Binder design against an Actinomycetes CobQ/CobB/MinD/ParA domain

This site poses a problem of mixed chemistry: a binder has to cover exposed hydrophobic side chains and a strand edge while accommodating the aspartate-rich loops around them. The target was a CobQ/CobB/MinD/ParA nucleotide binding domain-containing protein from Actinomycetes, and the starting point was a 67-residue minibinder. All structures and binding effects described here were computed, and none was measured.

Target sequence: MARVHAVCCQKGGVGKTTITVNLAAVVDQVLGGDDPSVLVVGTDPQRSMDWWASRVGDDIPFAYTETDSPSDLERLRDADFSHVFVDTPGSLENEHILRTVLKSADDAIVPITTEPLTFVPADTTITQVIEPLGVPYTVVVNLWDPRDGRVDLDDTLTFARKKNWPLANSVIRRYKIHSRAAAEGVVCTQYAKSRVALEAQQDILRLALELGYGRTR

Starting binder: MKNIEVNMKLKLVLDGEIVEFDLVLVIDDSVSDDEIVEAAESEMDGLSPRHRRIVKSVMRRLLRLFR

Structure prediction before any mutation:
Amino acid sequence: MARVHAVCCQKGGVGKTTITVNLAAVVDQVLGGDDPSVLVVGTDPQRSMDWWASRVGDDIPFAYTETDSPSDLERLRDADFSHVFVDTPGSLENEHILRTVLKSADDAIVPITTEPLTFVPADTTITQVIEPLGVPYTVVVNLWDPRDGRVDLDDTLTFARKKNWPLANSVIRRYKIHSRAAAEGVVCTQYAKSRVALEAQQDILRLALELGYGRTR
Amino acid sequence: MKNIEVNMKLKLVLDGEIVEFDLVLVIDDSVSDDEIVEAAESEMDGLSPRHRRIVKSVMRRLLRLFR
């Protein structure tokens, strides 16, 4: 049976697609093997995930598919993969797809940034959809730039604590290499070797390990 | 005998080459996944034996999900 991870955000600009594909890549790499161990599922026919997949220039280690069919989405745990990452719809118009995916999910990942405009949409998704369905979830801070100092991060942590959000200790930093990779269809396991590339990959790997992804058991 | 509809998208990137299948089939429900994969194999001519094996394996795994 597959472990199904729903990546949930109803606000643009939090890096949902980038987190999804890079987590999938890192987890597949940790699991190893010649065949893909990870499946990424896109749920919106006109979405950035399909656009991203069409631009890839090197190997991506995971398999990719698209479906918005309720019968497919209800059966994701039966997929013959170790992990399934679902890039859920970012709009309220498709909330029914989000609910169907979450009913099959083992957990949810809720990306935010340190910008407060991302907090209310995340809280709305959590309180109106994720928590009522009883799905375990983790909030992840993305796109944090340490050069801006820690005040915005600390304010974000304070907000998360007041909301009793399960917040990941891992923070994904803002790197230009992630933005360039998204435009070029490259995942973090494919970055050309550099100190920045290694640090960018380590943020993703640390998150995957914290969430318990890629364990052989 | 019953006819079923199979809709499956598959995307892989192997050594910088995009492998993409968008299958929309109406088939007898007795048609096996292996038969569907064998029929699709003619579209894999440009792939190495290793890549062809991977594509066929993933296609079979997705067909089990989507059938």

In the starting model, the binder's first strand paired with the target's strand at Y64 and T65. Its second helix ran from the target's D34 and D35, across L39 and F81, to the helix bearing R75. All mutations below were in the binder.

1. V58→T and L65→I altered the second helix, where V58 had rested on target P36, and L65 had packed against target R75, L76 and A79. The pair was predicted to strengthen binding greatly and gave the new working design. T58 only grazed the target, while I65 lay against target D72 and A79 and kept a backbone hydrogen bond to R75. Binder L62 gained target T65, and binder R64 lost its salt bridge to target D80. The branched isoleucine may have seated the helix better, though neither mutation was tested alone.

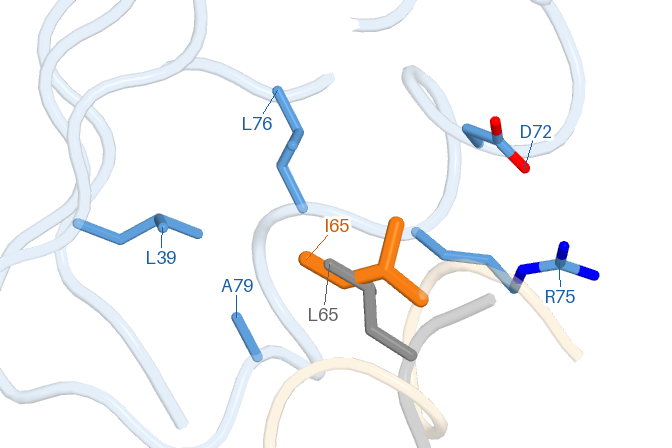
L65→I near target D72, R75, L76 and A79, with the old side chain gray, the new one orange and target residues blue. Here and below, any dashes link polar atoms that lie close in one sampled model; some don't hold up in repeat predictions, and the text doesn't count them.

2. K11→Y, D15→H, R61→Y and I65→V came next. K11 had packed on target W52 and Y64, D15 had hydrogen-bonded through its backbone to target D59, and I65 had touched target D72 and A79. R61 had hydrogen-bonded to the target backbone at P36 and D80 while lying against F81. The design was far inferior by the score and could not be placed reliably on the target. Tyrosine cannot reproduce arginine's charge or its several hydrogen-bond donors, which makes position 61 one plausible cause.

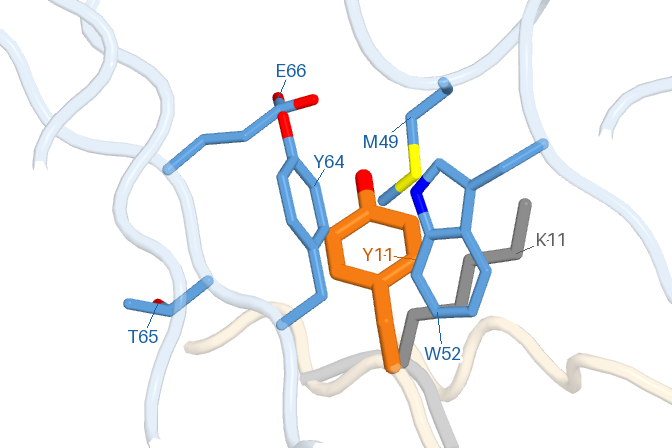
K11→Y overlaid on the earlier pose, beside target M49, W52 and Y64.

3. This design combined L12→F, D15→E, L62→R and R64→K. L12 had contacted target A63, and L62 the target's L39, T65 and F81. D15 had sat beside target D59, and R64 had only skimmed the surface. The set was predicted to weaken binding severely, and no dependable pose emerged. Burying a charge against leucine and phenylalanine is costly, so R62 was my main suspect.

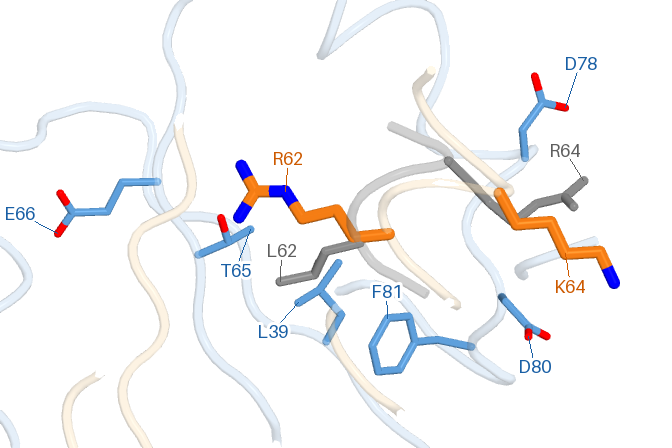
L62→R and R64→K overlaid on the earlier pose, near target L39, T65, D78, D80 and F81.

4. V13→L and R50→K were both conservative mutations. V13 had packed on target I60 and shared a backbone hydrogen bond with it, and R50 had formed a salt bridge with target D34. Together they were predicted to impair binding sharply, leaving the pose uncertain. Leucine favors strands less than valine does, and lysine lacks arginine's forked grip on a carboxylate, so either could have been responsible.

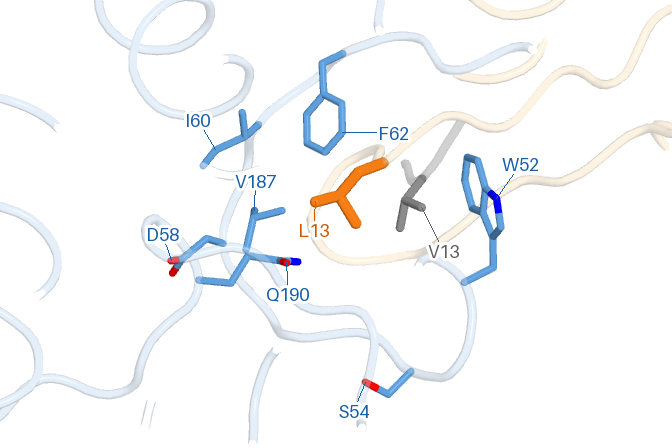
V13→L with target W52, D58, I60 and F62.

5. K9→P, E17→V, L62→V and R67→L were made together. K9 had packed on target E66, L62 had occupied the target's L39/F81 patch, R67 had hydrogen-bonded through its backbone to target R75, and E17 had no lasting contact. The combination was predicted to improve binding and became the working design. P9 added packing on target W52 and kept the backbone bond to T65, V62 and L67 preserved their predecessors' contacts, and V17 stayed off the interface. Binder V13 and I18 gained target D58, and binder I54 gained target D35. The binder's D15 lost contact with the like-charged target D59, and its R53 lost a salt bridge to target D34. Proline against the tryptophan ring and relief of that repulsion may both have helped, but the credit could not be divided.

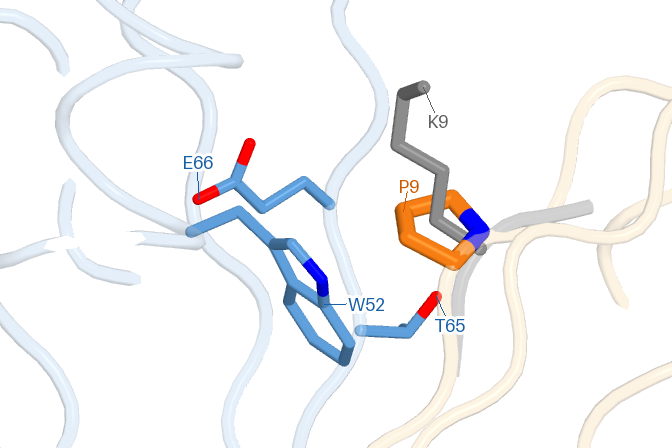
K9→P beside target W52, T65 and E66.

6. L10→I, R61→K, V62→I and L67→M each kept the residue's chemical class. L10 had brushed the target's strand, R61 had bonded to the backbone of target P36 and D80, V62 had sat on target L39 and F81, and L67 had bonded to target R75. Binding was predicted to weaken greatly, and the model gave no trustworthy placement. Lysine may have been unable to bridge two backbone carbonyls as arginine did, although the other mutations could have contributed.

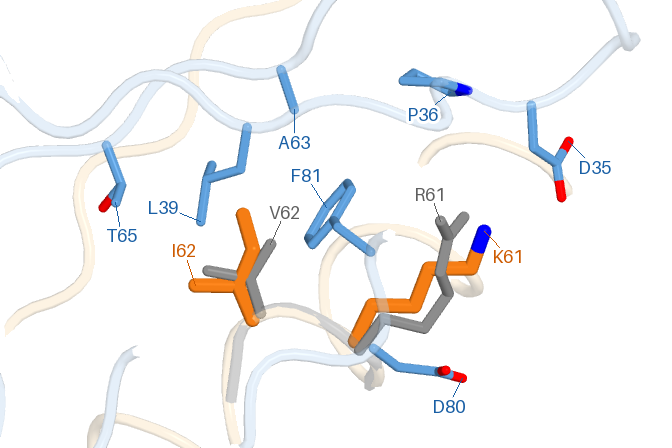
R61→K and V62→I near target P36, L39, D80 and F81.

7. I18→Y replaced a residue in the second strand that had packed on target D58. This single mutation was predicted to impair binding substantially. Y18 barely reached target A53 and S54, binder K11 gained a salt bridge to target D50, and binder I65 lost the packing it had by then acquired on target L76. The larger ring apparently found no snug place at the rim and may have shifted the binder.

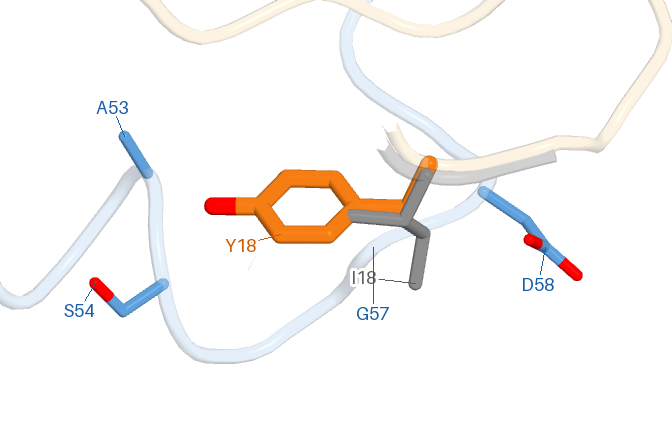
I18→Y near target A53, S54 and D58.

8. N3→L and V26→T changed two strand residues that had no persistent target contact. Predicted binding was essentially unchanged, and the working design was retained. Both positions remained away from the interface, which probably explains the indifference, although binder V13 lost its packing on target D58.

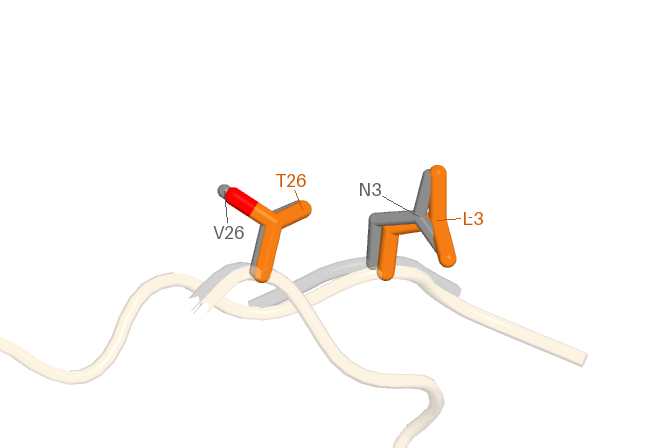
N3→L and V26→T, with no target residue close enough to be drawn.

9. I18→Y was paired with S32→T. I18 had lain against target D58, whereas S32 sat in a loop clear of the target. This design was much inferior by the score. Y18 packed on target A53 in place of D58, and T32 made no contact. Given design 7, the tyrosine was the likely cause.

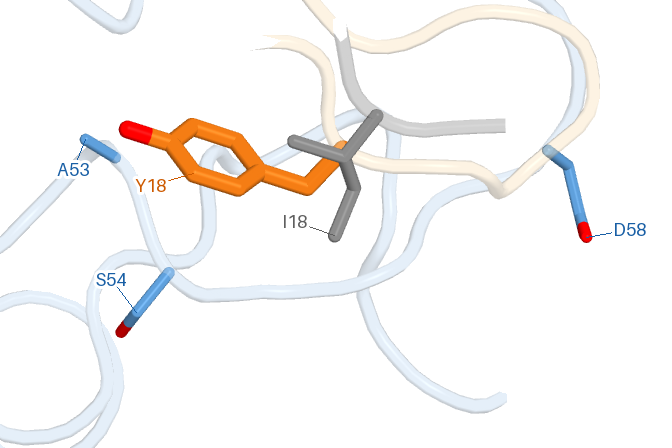
I18→Y with target A53, S54 and D58.

10. E43→L changed a residue in the first helix that had no steady contact with the target. It was predicted to strengthen binding and was carried into the working design. L43 made no contact either, so the interface did not explain the gain. Removing a negative charge may have eased long-range repulsion from the acidic site, or leucine may have stabilized the binder's fold.

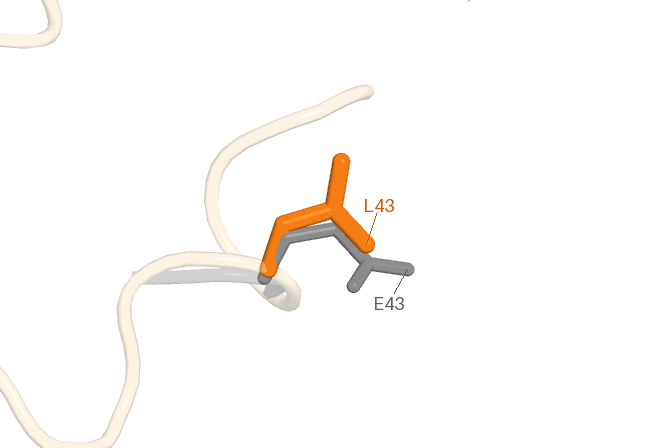
E43→L, with no target residue near enough to be shown.

11. This design introduced V13→S, E20→S, P49→R and R64→K. V13 had packed on target D58 and I60, and R64 had lain on target D78 and bonded to its backbone. E20 had just reached target W52 and A53, and P49 had no stable contact. The mutations were predicted to weaken binding markedly, with no credible pose. Serine would offer target I60 little hydrophobic surface, which was one possible reason.

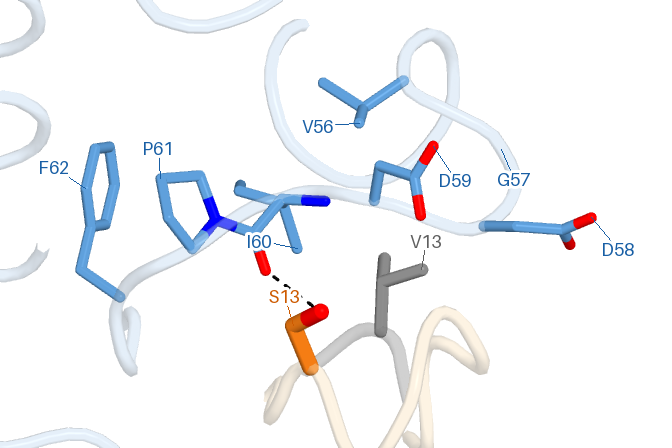
V13→S near target D58, D59 and I60.

12. S57→N altered a residue in the second helix that lightly touched target D35. The design was comparable by the score and was not adopted. N57 made the same marginal contact, suggesting that either small polar side chain suited this edge.

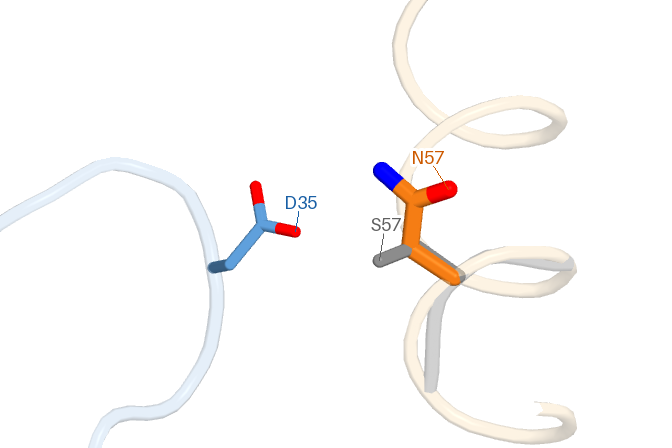
S57→N beside target D35.

13. V13→H, R50→M, R61→E and F66→L spanned the interface. V13 had contacted target D58 and I60, R50 had paired with target D34, R61 had bonded to target P36 and D80, and F66 had covered target T65, T67 and D72. The set was predicted to impair binding severely, and its pose was unreliable. M50 could not form a salt bridge, and E61 would put negative charge beside target D80, so several losses probably compounded.

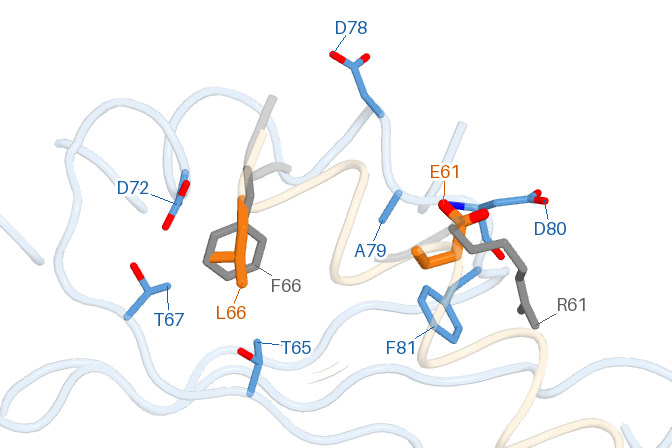
R61→E and F66→L near target T65, T67, D72, D80 and F81.

14. I18→Y was tested on the working design containing L43, in which I18 only grazed target V56. It was predicted to weaken binding and was dropped. Y18 made no sustained contact. Because so little contact was lost, the cost may have lain in the binder's own packing or strand geometry, which would also fit designs 7 and 9.

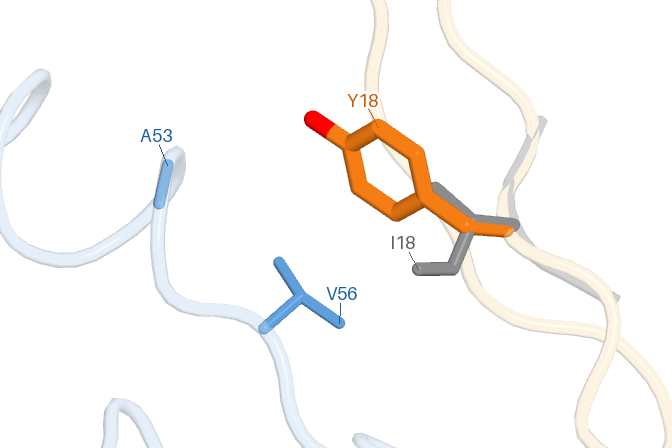
I18→Y near target A53 and V56.

15. E20→P, R50→S, I54→N and L67→Y were combined. R50 had formed its salt bridge with target D34, and I54 had packed on target D34 and D35, while E20 and L67 had made only glancing contacts. The design was far inferior by the score and had no well-defined placement. Serine and asparagine probably loosened the hold on that acidic loop, and proline may have disrupted the binder's second strand.

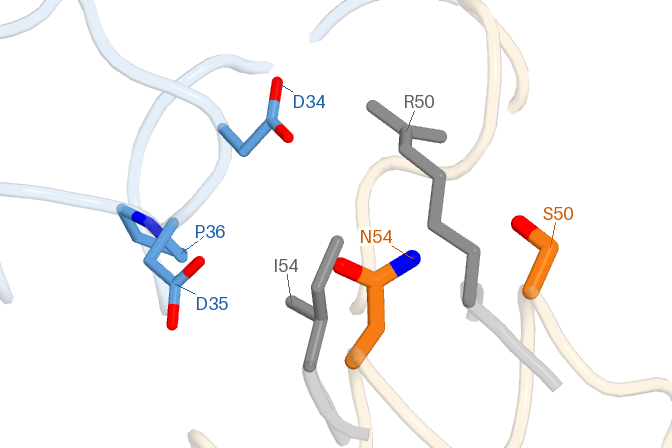
I54→N and R50→S overlaid on the earlier pose, near target D34, D35 and P36.

Design 10 was the best overall, carrying K9→P, E17→V, E43→L, V58→T, L62→V, L65→I and R67→L. It was far superior to the start by the score, and its interface was modelled with confidence.

Final binder: MKNIEVNMPLKLVLDGVIVEFDLVLVIDDSVSDDEIVEAAESLMDGLSPRHRRIVKSTMRRVLRIFL

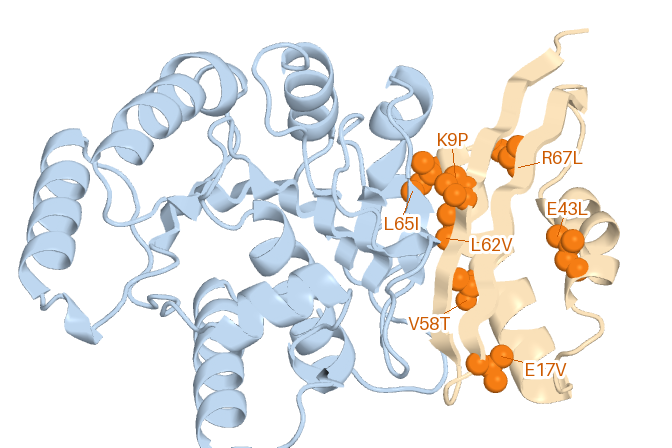
The final complex, with the target pale blue, the binder pale orange and side chains that differ from the start as orange spheres.

The predictions favor a binder that pairs a strand with the target's Y64 and T65. Along that strand, binder P9 and K11 packed on target W52, L12 on target A63, and V13 on target I60. On the helix, they favor compact hydrophobic residues at binder 62 and 65, against the target's L39/F81 and L76/A79 patches, with F66 over target T65 and T67. The acidic loops appear to want arginine: binder R50 and R53 paired with target D34 and D35, with I54 packed alongside, while R61 and R64 bonded to the target backbone.

The predictions most clearly disfavor tyrosine at binder 18. They also argue against charge at 62 and against replacing V13, R50, R61 or R64, even conservatively, though these were only changed in combinations. Away from the interface, they favor leucine over glutamate at binder 43.